# Side-chain replacements in a minibinder against a C40 family peptidase

The site on this C40 family peptidase from Flavobacteriaceae poses a mixed chemical problem. Exposed valine and isoleucine side chains lie among serines, a glycine-rich loop and charges of both signs, so a binder must cover nonpolar surface while accommodating the polar groups around it.

Target sequence: MELLAIANSYKDVPYKAGGTTRRGMDCSGLVYISFKKVGVQLPRSSSAMSVKGEKISLKKVQSGDLLFFDISRLEGGINHVGLVTSIDKGDIRFIHSTTSQGVIVSSMDETYWKEEFVIAKRIF

Starting binder, a helical protein of 74 residues: QISKEEFIKKMEKGAEYLAEYGDKEYAVKLFDFIQSREYRDYLRKNPLSPKERRRLRRARKRGFREVFRIIDEN

Predicted starting complex, target first:
Amino acid sequence: MELLAIANSYKDVPYKAGGTTRRGMDCSGLVYISFKKVGVQLPRSSSAMSVKGEKISLKKVQSGDLLFFDISRLEGGINHVGLVTSIDKGDIRFIHSTTSQGVIVSSMDETYWKEEFVIAKRIF
Amino acid sequence: QISKEEFIKKMEKGAEYLAEYGDKEYAVKLFDFIQSREYRDYLRKNPLSPKERRRLRRARKRGFREVFRIIDEN
Repeated sequence: MELLAIANSYKDVPYKAGGTTRRGMDCSGLVYISFKKVGVQLPRSSSAMSVKGEKISLKKVQSGDLLFFDISRLEGGINHVGLVTSIDKGDIRFIHSTTSQGVIVSSMDETYWKEEFVIAKRIF
Repeated sequence: QISKEEFIKKMEKGAEYLAEYGDKEYAVKLFDFIQSREYRDYLRKNPLSPKERRRLRRARKRGFREVFRIIDEN
């Protein structure tokens, strides 16, 4: 899937608020530019992205789906987004840009991400 | 200027209202309010205790569950 190849190519890119380039990107910036490169225009912010597409239950999540989070340390509501890259024996893995580590792959089996999760969306 | 207690109760009652009545127009308004500058500015000016933060977080989680139930079901 071309989308996943593009998103994975950004691994280790540092975090930059408002960024969409290999010099730095934020969480929605990674998703925005990855989808743009496959011809899909998304809103720039996580919260605006969260109302797009079809709602998907976690049991039915597939690679290419978006995961939206309300990180409690941050102000506001929906403030973080990741792109599902693989599902291994029910372990949902997603790529996202983090303030501490830049672009990394994380797991929904981690309590932190499970607790902050709000909704999954399918754009395609 | 509303108190922290009133602010948190507004969120709790908003979520309760959506659960009971399923009002799509109000669901959109609640979603927009949580994302708004007014919401962020209030919390910046009125820091919450750990207990108050947990209470507000529960209200937000309930609110989002109801908002997406109502909006995504058409």

All structures, and all gains, losses and neutral effects described here, are computed rather than measured. Each candidate is made from, and compared with, the best design so far, called the template. Replacements always refer to the binder.

## I34->T/Y39->I/R44->I

Binder I34 in helix 2 grazes target G76 and G77. In helix 3, R44 brushes target E75 and Y39 has no steady contact. The candidate is predicted to destabilize the complex greatly and yields no reliable pose. These light contacts do not explain so large a loss, and the template is retained.

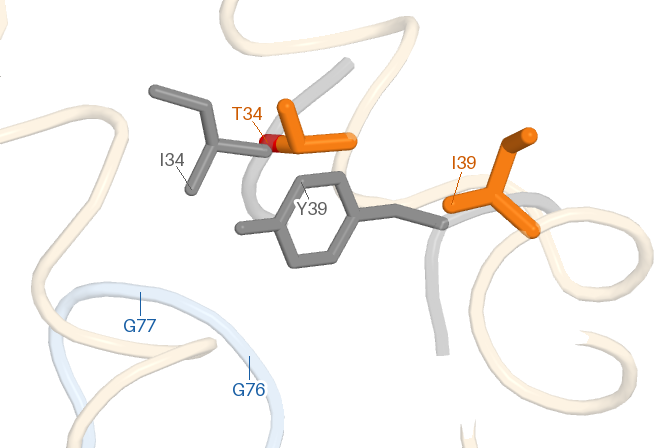
I34->T and Y39->I laid onto the template pose near target G76 and G77, with old side chains gray, new ones orange and target residues blue. Each close-up shows one of several predicted models, with close polar atoms joined by dashes; the text goes by what most predictions agree on, which may be fewer bonds.

## F64->M

F64, in binder helix 4, packs against target D70, G77, I78 and V118. The predicted effect is negative, and the candidate cannot be placed with confidence. Methionine is also nonpolar, but its flexible chain probably covers this patch less well than a flat, rigid ring.

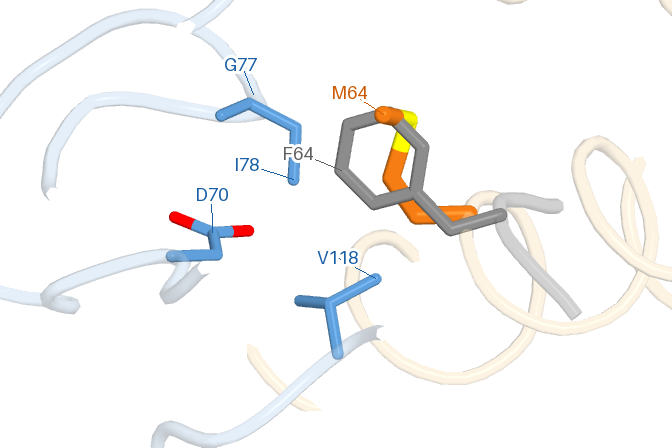
F64->M beside target D70, G77, I78 and V118.

## L18->A/F68->Y

Binder L18 in helix 1 has no steady target contact, while F68 in helix 4 rests on target S50, I78, V118 and I119. The pair is predicted to be strongly deleterious, and no dependable pose emerges. The added hydroxyl may suit this largely nonpolar surface poorly, or the smaller alanine may weaken the binder's own packing.

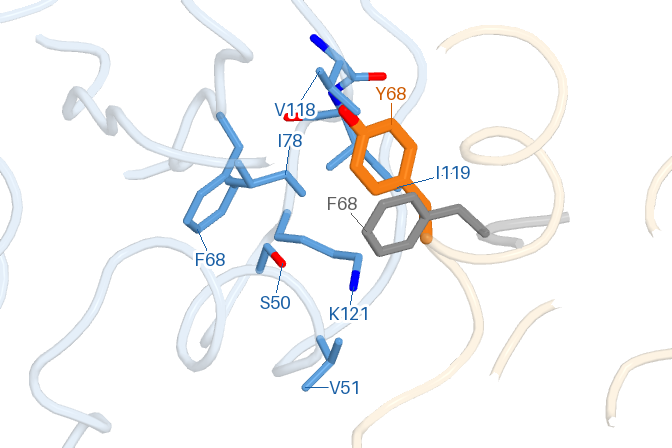
F68->Y laid onto the template pose near target S50, I78, V118 and I119.

## K61->R

Binder K61 in helix 4 donates a hydrogen bond to the backbone of target E115. Arginine here is expected to reduce affinity sharply, with the binding geometry left uncertain. Since the charge is unchanged, the loss suggests that the size or shape of the lysine tip matters.

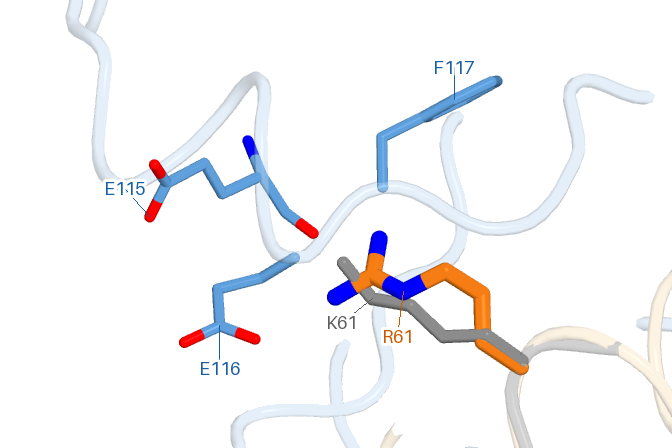
K61->R laid onto the template pose near target E115, E116 and F117.

## R57->Y/R60->N/F68->L

In binder helix 4, R57 packs on target S72, hydrogen-bonds to the E115 backbone and forms a salt bridge with E116. Binder R60 pairs with target D70, and F68 covers the patch around target I78. The combination is predicted to be very harmful and has no well-defined pose. It removes positive charges facing acidic residues and also an aromatic ring, any of which could contribute.

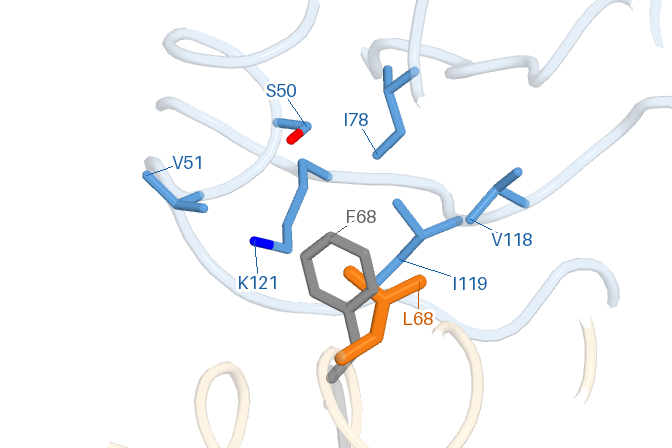
F68->L laid onto the template pose near target S50, I78, V118 and I119.

## D72->E

Near the end of helix 4, binder D72 lies against target K55 and forms a salt bridge with target K121. The replacement is predicted to destabilize the complex, and its pose is unresolved. Glutamate keeps the charge, but its extra methylene may carry the carboxylate out of position.

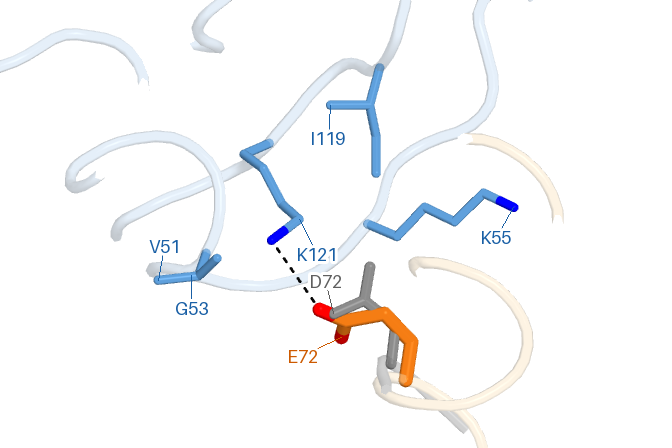
D72->E beside target K55 and K121.

## F31->W/K61->N/F68->V

Binder F31 in helix 2 packs on target S47 and V51, K61 bonds to the target E115 backbone, and F68 lies over target I78, V118 and I119. The predicted effect is strongly negative, without a trustworthy pose. Tryptophan may crowd its site, while asparagine and valine may fall short of theirs, but these effects cannot be separated.

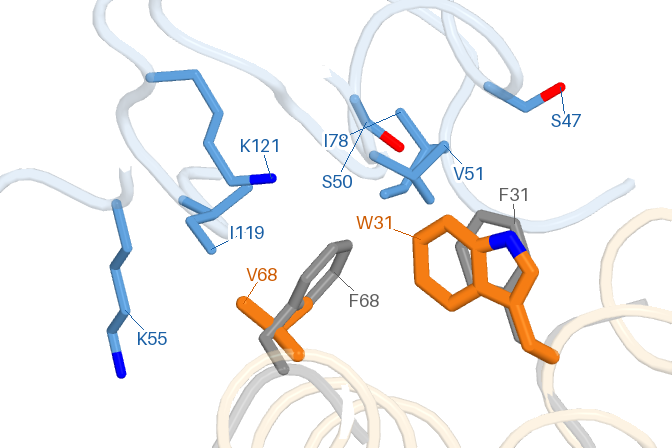
F68->V and F31->W laid onto the template pose near target S47, V51, I78 and I119.

## I34->F/K61->Y

Binder I34 skims target G76 and G77, and K61 reaches the backbone of target E115. This candidate is expected to reduce affinity greatly, and its placement is unreliable. Losing the lysine is a plausible cause, given the result for K61->R, although a ring at position 34 could also interfere.

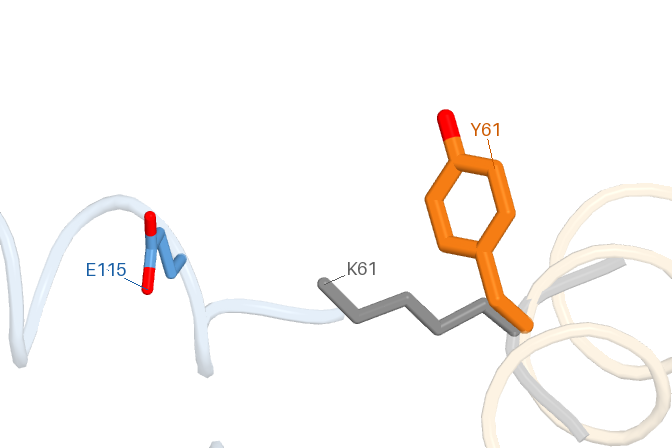
K61->Y laid onto the template pose near target E115.

## G63->I

Binder G63 sits in helix 4 with no steady target contact. The replacement is predicted to be neutral and is not carried forward. I63 also stays clear of the target, while binder F31 gains packing on target I78. The position appears to have room for a larger side chain.

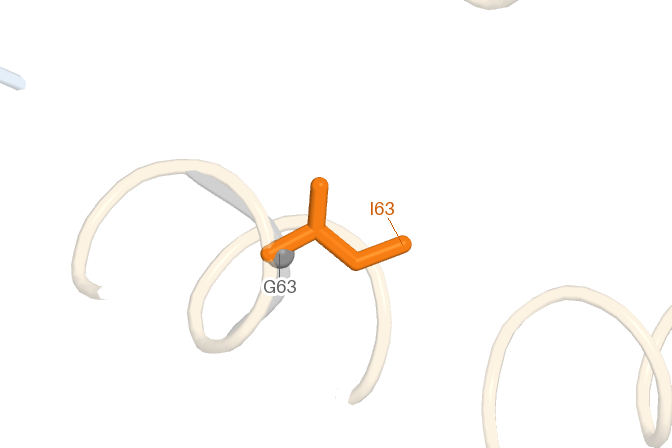
G63->I, with no target residue close enough to draw.

## F31->Y/Y39->I/R60->K

Binder F31 contacts target S47 and V51, Y39 has no steady partner, and R60 forms a salt bridge with target D70. Together the replacements are predicted to be highly deleterious, and no credible pose results. Lysine may reproduce the arginine's pairing poorly, or the new hydroxyl may be hard to accommodate. Y39->I, shared with an earlier unfavorable candidate, is also suspect.

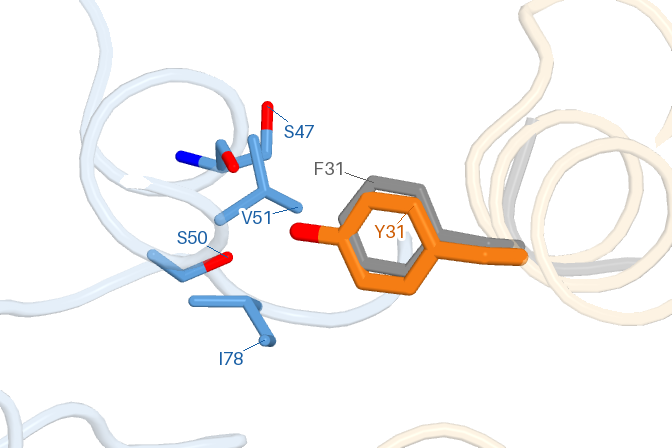
F31->Y laid onto the template pose near target S47, S50, V51 and I78.

## R57->M/R60->K/F68->Y

Binder R57 and R60 pair with target E116 and D70, respectively, and F68 packs around target I78 and V118. The set is predicted to destabilize the complex severely, leaving the pose undetermined. Methionine cannot supply arginine's polar bonds. R60->K and F68->Y also recur from unfavorable candidates, but neither is tested alone.

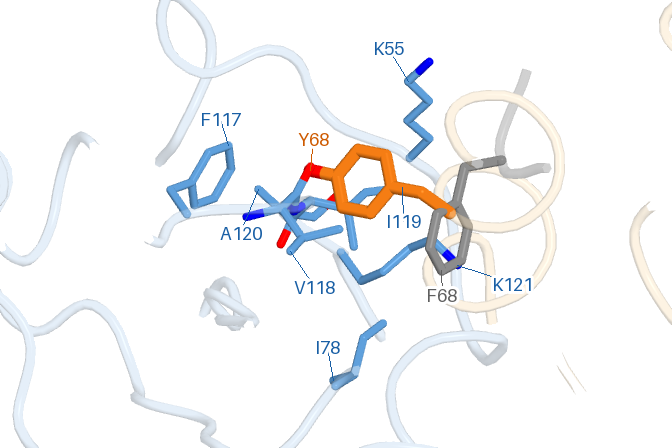
F68->Y laid onto the template pose near target I78, V118 and I119.

## Q35->N

Binder Q35 in helix 2 packs on target S47 and hydrogen-bonds to the backbone of target I78. The replacement is predicted to be beneficial, and this candidate becomes the template. N35 keeps the same contacts. The shorter amide may make them with less flexibility to lose on binding.

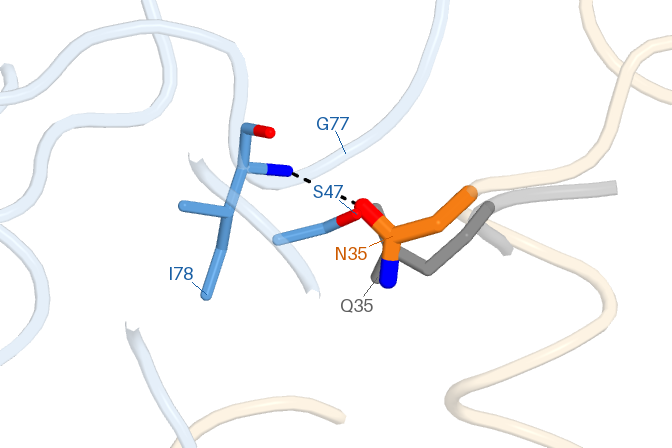
Q35->N beside target S47, G77 and I78.

## F64->N

Binder F64 spans target D70, G77, I78 and V118. For asparagine, the predicted effect is large and negative, with no reliable pose. A small polar side chain probably leaves the nonpolar surface uncovered, which fits a loss greater than that predicted for methionine.

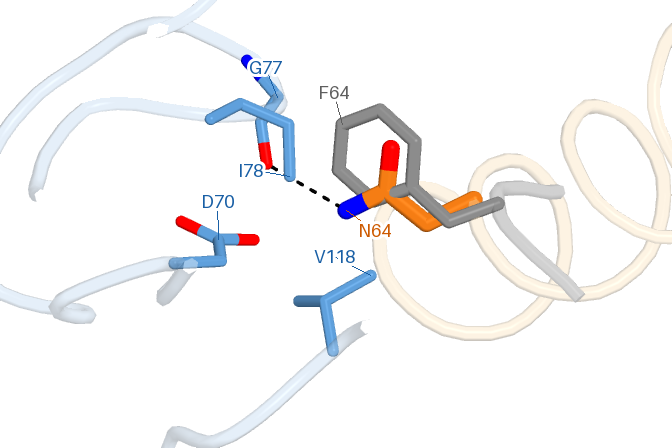
F64->N beside target D70, G77, I78 and V118.

## R57->H/V67->I

In the current template, binder R57 packs on target S72 and forms a salt bridge with target E116. V67, also in helix 4, has no steady target contact. The pair is expected to enhance affinity and is carried forward. H57 keeps the S72 packing and hydrogen-bonds to target E116 and the D70 backbone, while I67 remains off the target. The compact imidazole may suit these polar partners, though isoleucine could contribute through the binder's own packing.

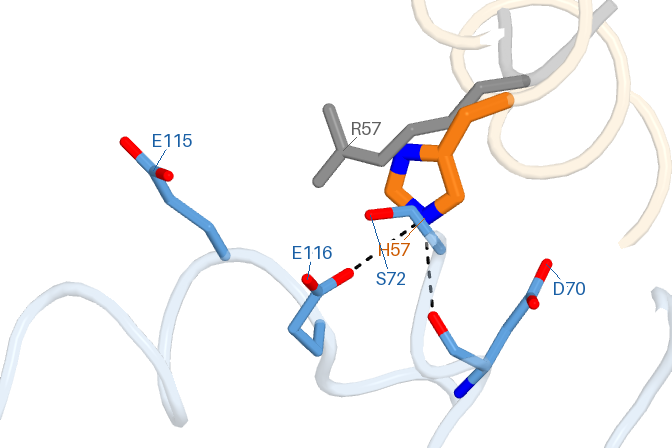
R57->H among target D70, S72, E115 and E116.

## Y21->K/Y26->F/R37->E

Binder Y21, Y26 and R37 lie in helices 1, 2 and 3, respectively, and none steadily touches the target. The candidate is predicted to stabilize the complex and becomes the template. The new residues make no steady contact either, so the interface does not explain the gain. An effect on the binder's fold or surface charge is possible.

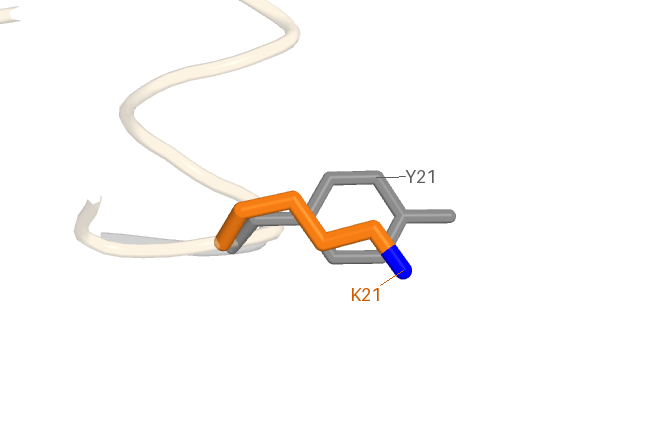
Y21->K, with no target residue close enough to draw.

## R54->K/R65->K

Both arginines belong to binder helix 4 and lack steady target partners. The exchange is predicted to be harmless but brings no clear gain, so the template stands. The lysines preserve the charge and stay off the target. Binder F31 loses its packing on target I78, with little apparent consequence.

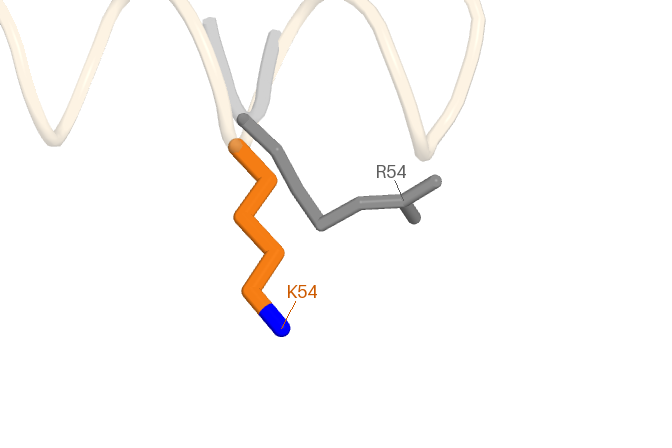
R54->K, with no target residue close enough to draw.

## M11->I/R40->K/G63->A

Binder R40 in helix 3 hydrogen-bonds to the backbone of target E75, while M11 in helix 1 and G63 have no steady target contact. The combination is predicted to be helpful and is adopted as the template. K40 packs on target G76 in place of the hydrogen bond, and I11 and A63 remain off the target. Alanine favors a helix more than glycine does and may stiffen helix 4, but no replacement can be credited separately.

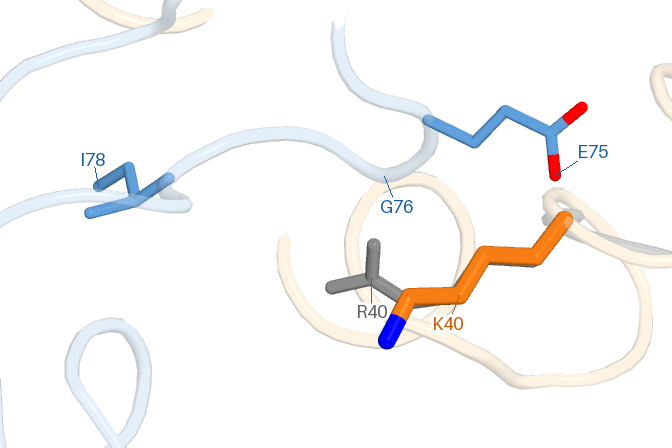
R40->K beside target E75, G76 and I78.

## K61->H/R69->N/D72->Y

In binder helix 4, K61 bonds to the target E115 backbone, R69 grazes target K55, and D72 contacts K55 and pairs with target K121. The candidate is predicted to be strongly deleterious.

H61 packs on target D70 and E116 and bonds to the D70 backbone, while N69 still grazes K55. Y72 packs on target K55 and K121 and hydrogen-bonds to K121 and the V51 backbone. Binder R60 gains a bond to the target G76 backbone, but binder F31 and F68 lose target S47 and S50, respectively. The new contacts probably fail to compensate for the lost salt bridge, E115 bond and aromatic packing.

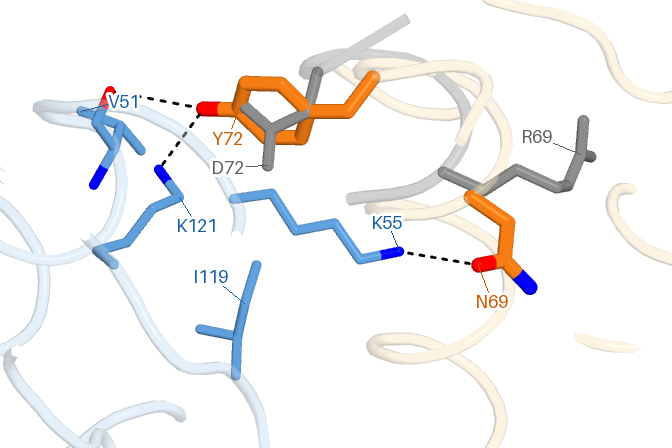
D72->Y and R69->N near target V51, K55, I119 and K121.

## N35->L/R60->T/F64->R

Binder N35 touches target S47 and bonds to the I78 backbone, R60 pairs with target D70, and F64 covers target I78 and V118. The replacements are expected to reduce affinity substantially, and no convincing pose is obtained. Leucine cannot make the side-chain hydrogen bond, threonine cannot form the salt bridge, and arginine brings charge to nonpolar surface. Each may contribute.

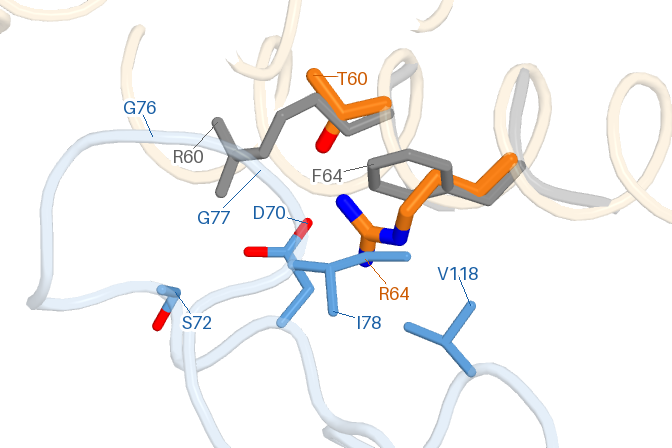
F64->R and R60->T laid onto the template pose near target D70, G77, I78 and V118.

## The resulting design and its interface

The best design carries M11->I/Y21->K/Y26->F/Q35->N/R37->E/R40->K/R57->H/G63->A/V67->I. It is predicted to bind far better than the starting design, and its interface is modelled with confidence.

Final sequence: QISKEEFIKKIEKGAEYLAEKGDKEFAVKLFDFINSEEYKDYLRKNPLSPKERRRLHRARKRAFREIFRIIDEN

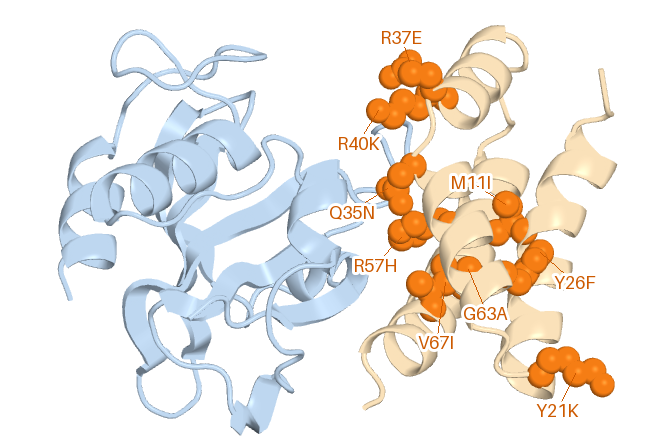
The final complex, with the target pale blue, the binder pale orange and side chains that differ from the start as orange spheres.

The predictions favor a nonpolar center of binder F31, F64 and F68, all meeting target I78 and together covering V51, V118 and I119. The evidence for phenylalanine is clearest at position 64, since positions 31 and 68 change only in combination with others.

Around this center, the favored binder residues are a short amide, N35, for the target I78 backbone, K61 for the E115 backbone and D72 for K121. Binder R60 pairs with target D70, and H57, introduced together with I67, links the D70 backbone to E116. Binder I34, Y39, K40 and R44 line the target loop from E75 to G77, though their individual contributions are untested.

The predictions argue against giving up the ring at binder position 64 and against assuming that equal charge makes an equivalent residue, as K61->R and D72->E show. They favor keeping the aromatic center and its polar neighbors closely matched to the target, with freer variation at positions that do not touch it.